Researcher: How does the starting nanobody sit on its target, a TetR family transcriptional regulator from Actinomycetes?

Target: MAKDRSGAGDPVRTLELLWRATGQAATQPGRRGPRQGLSVDAVVGAATALADDEGLDALTMRALAQRLGVTPMTVYTYVPGKAELLDLMLDDAYLRMERRPAGPAEPWQVRVARVAEDNRDLMVRHPWIADLAVTRPPLGPGVIGKYDHELAAFEGIGLTDTEMDAALTHLLGFVHANALAAADDADHNSRQSQEDWWAVSAPLLERNLDPGRYPLADRVGTAVAGYHPQTIWSFGLQCILDGLAHRLATRTAPRTPTDNA

Starting binder: DVQLVESGGGLVQAGGSLRLSCAASGFSFSTFFDYWGRQAPGKGREWVSFILKSIDYKAYASSVKGRFTISRDNAKNTLYLQMNNLKPEDTALYYCAKEGRRSSSSGNTSWGQGTQVTVSS

Predicted starting complex, target first:
Amino acid sequence: MAKDRSGAGDPVRTLELLWRATGQAATQPGRRGPRQGLSVDAVVGAATALADDEGLDALTMRALAQRLGVTPMTVYTYVPGKAELLDLMLDDAYLRMERRPAGPAEPWQVRVARVAEDNRDLMVRHPWIADLAVTRPPLGPGVIGKYDHELAAFEGIGLTDTEMDAALTHLLGFVHANALAAADDADHNSRQSQEDWWAVSAPLLERNLDPGRYPLADRVGTAVAGYHPQTIWSFGLQCILDGLAHRLATRTAPRTPTDNA
Amino acid sequence: DVQLVESGGGLVQAGGSLRLSCAASGFSFSTFFDYWGRQAPGKGREWVSFILKSIDYKAYASSVKGRFTISRDNAKNTLYLQMNNLKPEDTALYYCAKEGRRSSSSGNTSWGQGTQVTVSS
Repeated sequence: MAKDRSGAGDPVRTLELLWRATGQAATQPGRRGPRQGLSVDAVVGAATALADDEGLDALTMRALAQRLGVTPMTVYTYVPGKAELLDLMLDDAYLRMERRPAGPAEPWQVRVARVAEDNRDLMVRHPWIADLAVTRPPLGPGVIGKYDHELAAFEGIGLTDTEMDAALTHLLGFVHANALAAADDADHNSRQSQEDWWAVSAPLLERNLDPGRYPLADRVGTAVAGYHPQTIWSFGLQCILDGLAHRLATRTAPRTPTDNA
Repeated sequence: DVQLVESGGGLVQAGGSLRLSCAASGFSFSTFFDYWGRQAPGKGREWVSFILKSIDYKAYASSVKGRFTISRDNAKNTLYLQMNNLKPEDTALYYCAKEGRRSSSSGNTSWGQGTQVTVSS
């Protein structure tokens, strides 16, 4: 079965739906009257709830229609298909993220860490986000607003524009990989802890390993048996913060008034 | 209602040391980070040091790096700042702050009233 991916739908129709609050819906008075008919927002909200509760595999147009109390044909009058729906769901989730303004004189490390933590929390709230293969981001107000907001964490510290994009890209890639690994671990261990899995697996592995053939894997693997994702998170985020701090401390960069410490 | 009380300030000669404490009491929100700031006479506020709670990551302003050490004691809900090799330019009102983790509302920054540190030449 094909994996669910962002950006797989009709780009014209998807853009119209993503910008519906400023476009077609705004120019069609009366079609959205107070009669409590369905709306694209209601369809997207129900789809998000279904995906939160049961995962992306359970999200079908039929299951969505059933949750909304309508026919599948009725759902199709609002959204052309699952590909467009996934883009709308992702953009809506990003649009609803809290955008807290930075405090005065707030250190950039705090700003960057908040971006990482907010994205981790988003993927805890919506685990299906980690499962999407994002090859072409939806170009809606949620995605664009999120990008603009998160770039502010890297603004004014001496990075070039391309470095700001690269730094944010690496940070979000780190967050996504951590969320994906946690999701895989939970699914694999639905009735069994990581510790229990190793208790079964380690004797089988020992049976097949020649002593000393893989000395680093043996030593390191033994040291980290039963490892929790939070240790990987802490080490990785510390490395990102330290790496950026080192680059900034060892270079000549454009100075801004807010970059003093 | 969260109360932050700094202590340990005072008058010290250049080259000396002080240890500041910030005791937190009362019901509070979960914190995202804890920090020390300072304000010298006639100058704006500046951050001095912070801890990101979730990853125990510590950072220092360049002016104090290598001389100051931030730490906390979670059991006592107390934040510390060890200040060594003090210089006259370290003279300031030192205050602690805690910033809460936001869920859907504004996280409030709680501030202490500060403790004065004066470094004589």

Modeller: All structures and binding outcomes here are computed, not measured. Numbering runs sequentially along each chain, without an antibody scheme. Binder Phe32, Phe33, Trp47, Phe50 and Leu52 cover a patch around target Pro107, Val110 and Ala113. Binder Ile55 and Tyr57 lie along the target helix spanning Ser234 to Asp242, while CDR3 supplies salt bridges.

Researcher: In CDR3, binder Arg102 lies against target Arg100, and binder Ser105 has no lasting contact. Does p.Arg102Val + p.Ser105Asn reduce affinity?

Modeller: No, predicted affinity stays about level, so the start remains the current lead. Binder Val102 loses contact, Asn105 grazes target Glu98, and binder Arg101 gains a salt bridge to target Asp118. Relief from repulsion may offset the lost packing.

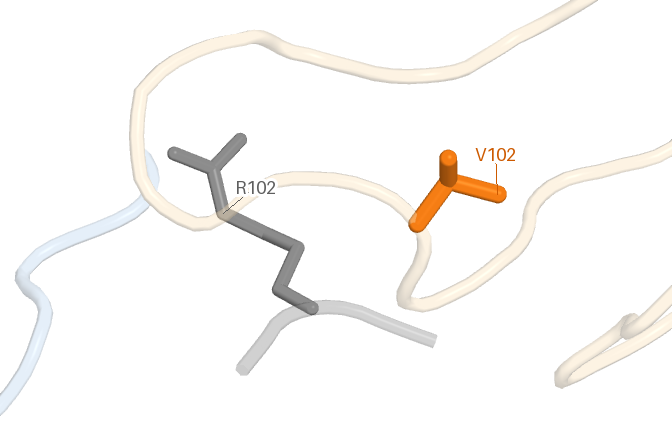
The p.Arg102Val site, with the old side chain gray and the new orange; target residues, blue in close-ups, are too distant to appear. Dashes in these pictures mark polar contacts in a single prediction; the text counts only contacts that most of the models share.

Researcher: Binder Ile55, in CDR2, touches target Ser234, Leu237 and Gln238. Binder Ser104 is free, and Ser106 brushes target Glu98. Does p.Ile55Met + p.Ser104Val + p.Ser106Gly tend to improve or spoil binding?

Modeller: It is predicted to spoil it badly, leaving no reliable pose. Methionine may be too long to fit against the helix, but its effect is not isolated.

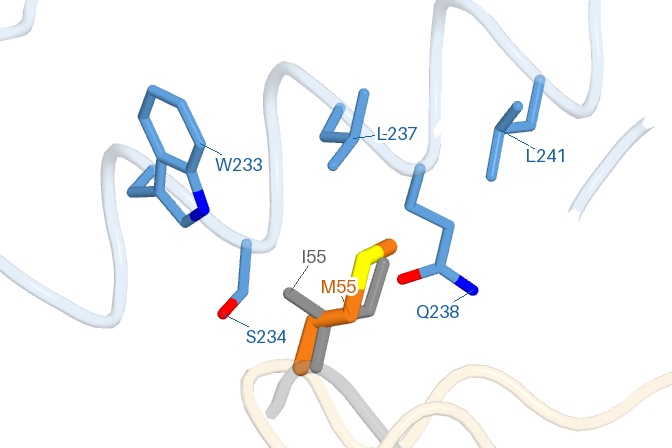
The p.Ile55Met edit beside target Ser234, Leu237 and Gln238.

Researcher: Binder Phe33, in CDR1, rests on target Val110, while binder Ser104 has no partner. Is p.Phe33Tyr + p.Ser104Thr expected to enhance or reduce affinity?

Modeller: It is expected to enhance it, and this mutant becomes the current lead. Binder Tyr33 keeps that packing and hydrogen-bonds to target Glu106, so its hydroxyl plausibly helps. Binder Thr104 stays free, and Arg102 leaves the like-charged target Arg100.

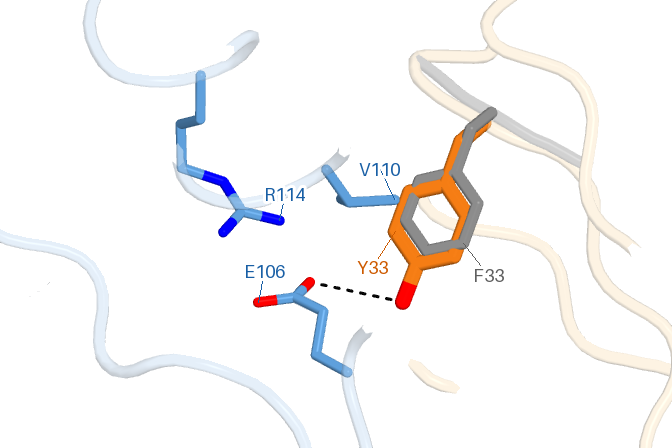
The p.Phe33Tyr edit with target Glu106, Val110 and Arg114.

Researcher: Binder Tyr33 holds target Glu106 and Val110. In CDR2, Phe50 covers target Pro107, Gln109 and Val110, and binder Tyr57 meets target Gln238, Leu241 and Asp242. Is p.Tyr33Trp + p.Phe50Asn + p.Tyr57Asn a gain-of-binding mutant?

Modeller: No, predicted binding falls sharply, and no dependable pose emerges. Small, polar asparagines probably cannot replace the broad packing surfaces of two rings.

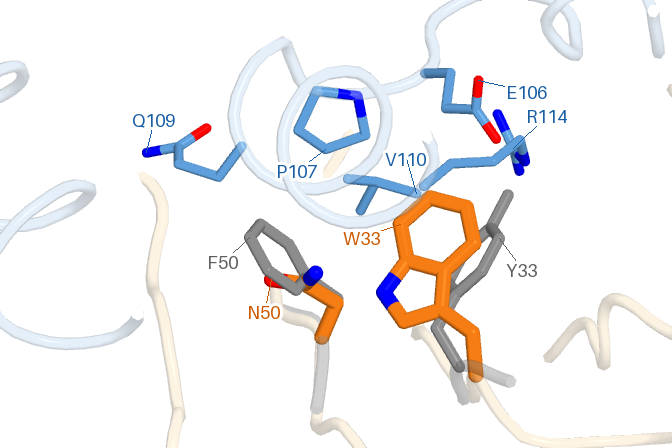
The p.Tyr33Trp + p.Phe50Asn edits, laid onto the earlier pose, near target Glu106, Pro107 and Val110.

Researcher: Suppose binder Tyr57 stays, and the third edit falls on Glu99, which pairs with target Arg114 near target Glu106. If I introduce p.Tyr33Trp + p.Phe50Asn + p.Glu99Trp, does binding go down?

Modeller: Yes, modelled binding drops steeply, again without a trustworthy pose. Suspicion falls on the two shared edits, though removing the salt bridge could contribute.

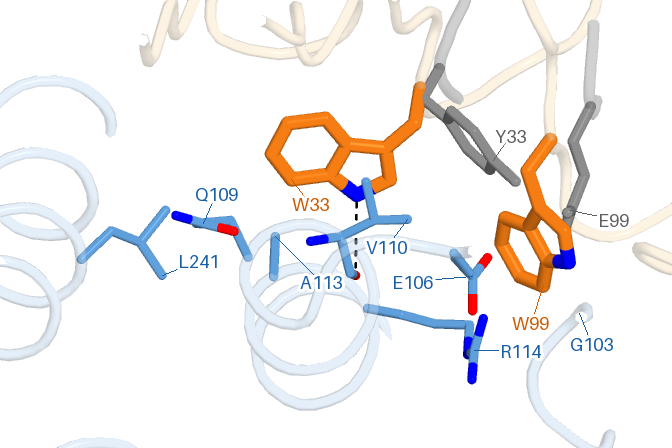
The p.Tyr33Trp + p.Glu99Trp edits near target Glu106, Val110 and Arg114.

Researcher: Binder Ser30, in CDR1, and Thr104 lack stable contacts, while Ser106 skims target Pro101. Does p.Ser30Arg + p.Thr104Gly + p.Ser106Tyr bind more tightly than the current lead?

Modeller: Yes, it is predicted to bind more tightly, and all three edits carry forward. The pose shifts, and binder Arg30 forms a salt bridge with target Glu117. Binder Tyr106 lies against target Glu98, Arg100 and Arg114 and hydrogen-bonds to target Asp118. Binder Gly104 grazes the surface, while Arg101 adds contacts with target Glu117 and Asp118. Charge pairing and ring packing may share the credit.

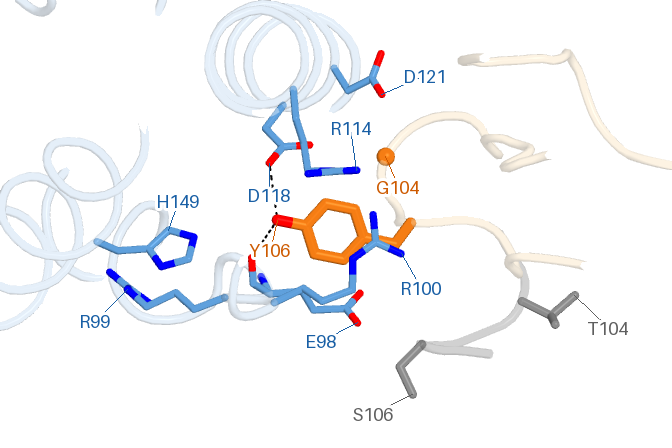
The p.Thr104Gly + p.Ser106Tyr edits, with the old binder overlaid on the new pose, near target Glu98, Arg100, Arg114 and Asp118.

Researcher: Alongside those contacts of binder Arg30 and Tyr106, Ser54 hydrogen-bonds to target Glu117 and Gln230. Does p.Arg30His + p.Ser54Thr + p.Tyr106Lys reduce affinity?

Modeller: Yes, predicted affinity falls. Binder Thr54 preserves both bonds, but His30 loses the salt bridge and Lys106 touches only target Glu98. Binder Phe32 and Arg101 also stop packing against target Glu117. Histidine, shorter and mostly neutral, probably serves that acid poorly.

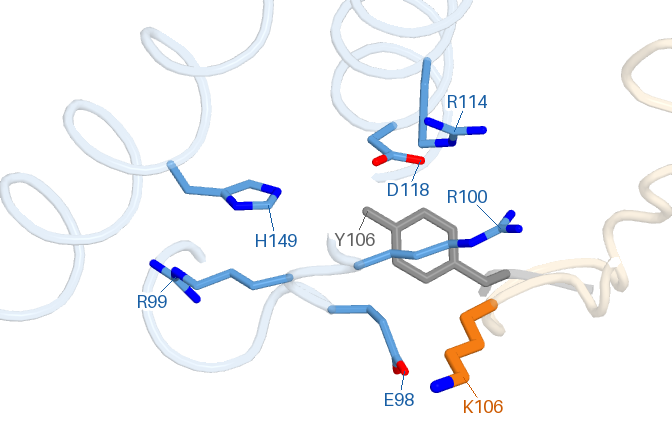
The p.Tyr106Lys edit among target Glu98, Arg100, Arg114 and Asp118.

Researcher: Binder Leu52 sits on target Val110 and Ala113, binder Ile55 against target Leu237, and binder Tyr106 across the target arginines. Would p.Leu52Val + p.Ile55Leu + p.Tyr106Leu improve or spoil binding?

Modeller: It is expected to spoil it severely, with no credible pose. All three replacements are hydrophobic, which suggests that shape matters too, but none can be singled out.

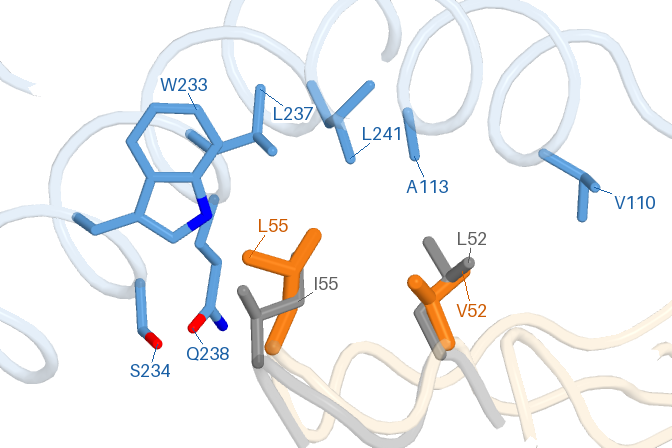
The p.Leu52Val + p.Ile55Leu edits beside target Val110, Ala113 and Leu237.

Researcher: Binder Ile55 rests on target Ser234, Leu237 and Gln238, and binder Gly104 just reaches target Asp121 and Arg125. Should p.Ile55His + p.Gly104His enhance or reduce affinity?

Modeller: A large reduction is expected, and the binder cannot be placed reliably. A polar ring may fit poorly against the helix, or replacing glycine may constrain CDR3.

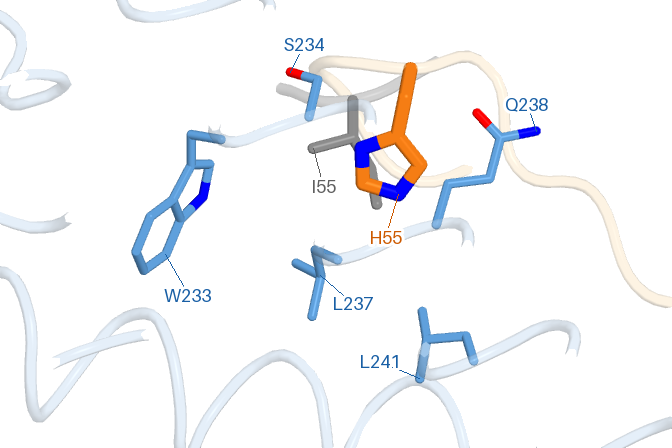
The p.Ile55His edit facing target Ser234, Leu237 and Gln238.

Researcher: Binder Tyr57 packs against target Leu241 and hydrogen-bonds to target Asp242. Binder Glu99 bridges target Arg100 and Arg114, and binder Gly104 makes glancing contact. Does p.Tyr57Asp + p.Glu99Gln + p.Gly104Tyr count as a gain of binding?

Modeller: No, a heavy loss is predicted, without a convincing pose. Aspartate removes the ring and could repel target Asp242, although the other edits may hurt too.

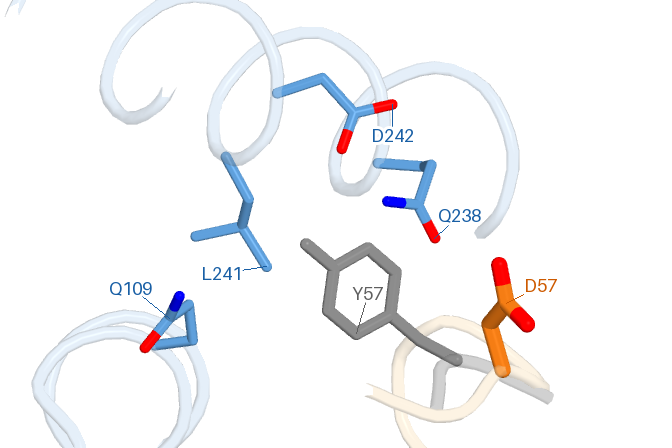
The p.Tyr57Asp edit with target Gln109, Gln238, Leu241 and Asp242.

Researcher: Binder Phe29 has no steady partner, Leu52 covers target Val110 and Ala113, and binder Gly107 brushes target Arg100. With p.Phe29Gly + p.Leu52Ile + p.Gly107Ser, does binding go down?

Modeller: No, computed binding goes up, making this the current lead. Binder Ile52 extends the packing to target Gln109, binder Ser107 makes a backbone hydrogen bond with target Arg100, and binder Tyr35 reaches target Pro107. Isoleucine's branching may suit the patch better, though the gain belongs to the combination.

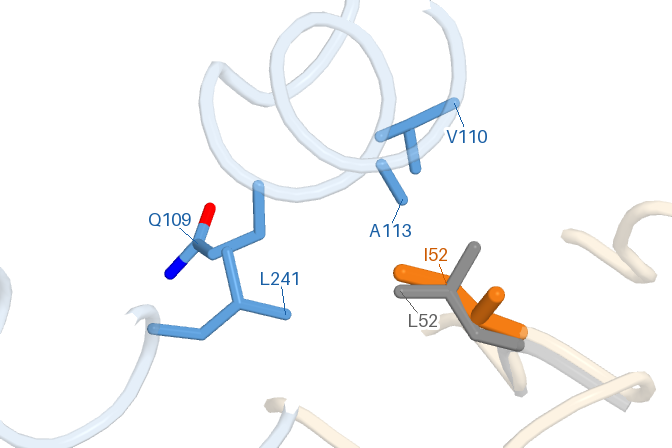
The p.Leu52Ile edit against target Gln109, Val110 and Ala113.

Researcher: Binder Phe32 covers target Ala113, Arg114 and Glu117, binder Asp56 skims target Gln238, and binder Tyr106 spans target Glu98, Arg100, Arg114 and Asp118. Does p.Phe32Gly + p.Asp56Lys + p.Tyr106Arg bind more tightly than the current lead?

Modeller: No, modelled binding is far weaker. Binder Gly32 loses contact, Lys56 still only skims, and Arg106 retains just target Glu98 and Arg100. Removing the CDR1 ring probably leaves a gap, and the target arginines may disfavor another positive charge.

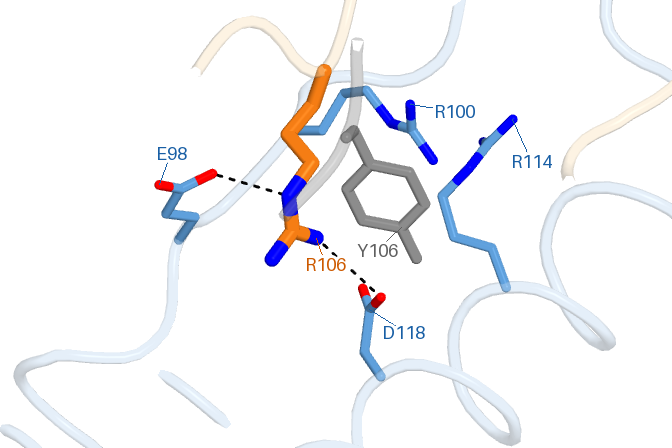
The p.Tyr106Arg edit near target Glu98, Arg100, Arg114 and Asp118.

Researcher: The current lead keeps those contacts of binder Phe32 and Tyr106, plus Glu99's bridges to target Arg100 and Arg114. Does p.Phe32Trp + p.Glu99Lys + p.Tyr106Ala reduce affinity?

Modeller: No, predicted affinity is about the same, and the current lead stays. Binder Lys99 and Ala106 lose contact, but Trp32 adds packing on target Val110 and a hydrogen bond to target Glu117. Binder Arg101 gains backbone hydrogen bonds with both target arginines. These additions may compensate for the losses.

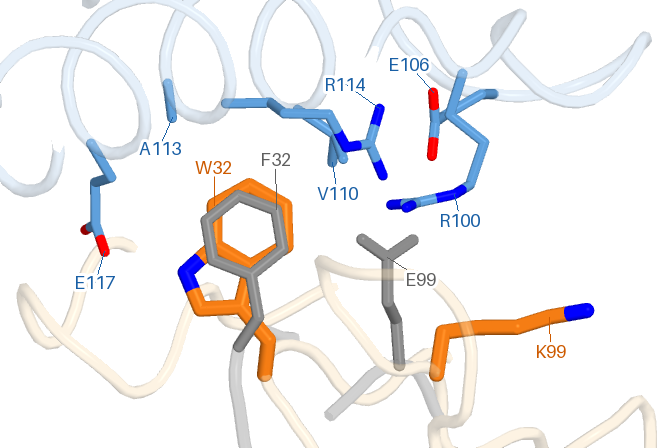
The p.Phe32Trp + p.Glu99Lys edits with target Arg100, Val110, Arg114 and Glu117.

Researcher: Binder Tyr33 engages target Glu106 and Val110, binder Ile55 meets target Ser234, Leu237 and Gln238, and binder Gly100 in CDR3 is free. Does p.Tyr33Val + p.Ile55Ala + p.Gly100Val tend to improve or spoil binding?

Modeller: It is predicted to improve it, and the edits are kept. Binder Val33 retains only target Val110, binder Ala55 keeps target Leu237 and the backbone bond to target Gln238, and binder Val100 stays free. Binder Ser54 and Asp56 gain backbone hydrogen bonds with target Ser234 and Gln238 respectively, and binder Arg30 also pairs with target Asp121, while a few other contacts lapse. Smaller side chains may let CDR2 settle against the helix.

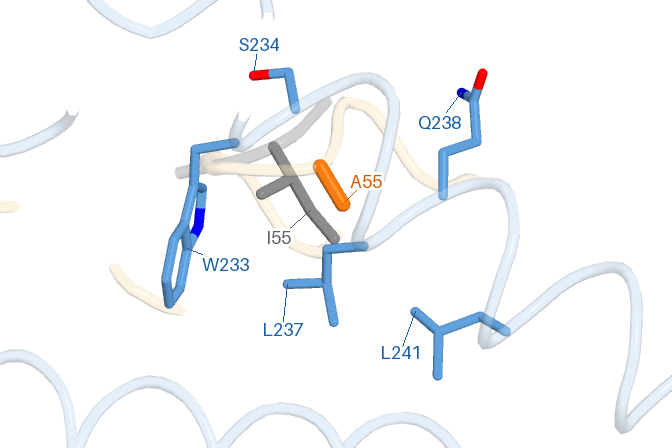
The p.Ile55Ala edit beside target Ser234, Leu237 and Gln238.

Researcher: Which design comes out best overall?

Modeller: That mutant, predicted to bind far better than the start, with a confidently modelled interface: DVQLVESGGGLVQAGGSLRLSCAASGFSGRTFVDYWGRQAPGKGREWVSFIIKSADYKAYASSVKGRFTISRDNAKNTLYLQMNNLKPEDTALYYCAKEVRRSGSYSNTSWGQGTQVTVSS

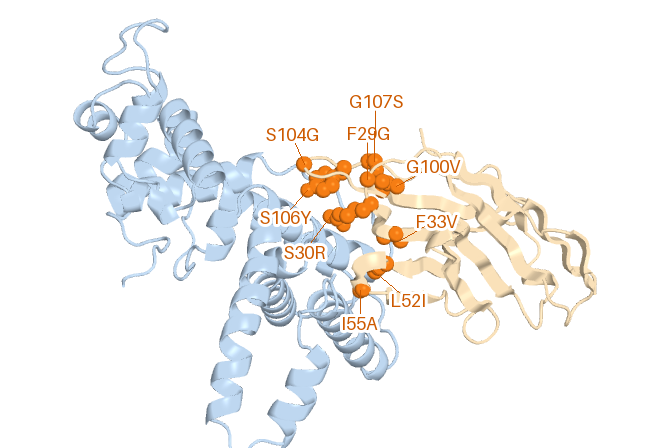
The whole complex, with the target pale blue, the binder pale orange and side chains changed from the start as orange spheres.

Researcher: What does this target want from a binder?

Modeller: The predictions favor hydrophobic cover around target Pro107, Val110 and Ala113, from binder rings at 32, 47 and 50, isoleucine at 52, and as little as valine at 33. Along target Leu237 to Asp242, they favor binder alanine at 55, backbone hydrogen bonds and Tyr57. Binder Arg30 and Arg101 complement target Glu117, Asp118 and Asp121. Binder Glu99 and Tyr106 add contacts but appear replaceable alongside Trp32.

They disfavor mutants that strip the binder's rings at 32, 50 or 57, or put methionine, leucine or histidine at 55. Every mutant combines edits, so each of these preferences remains an inference.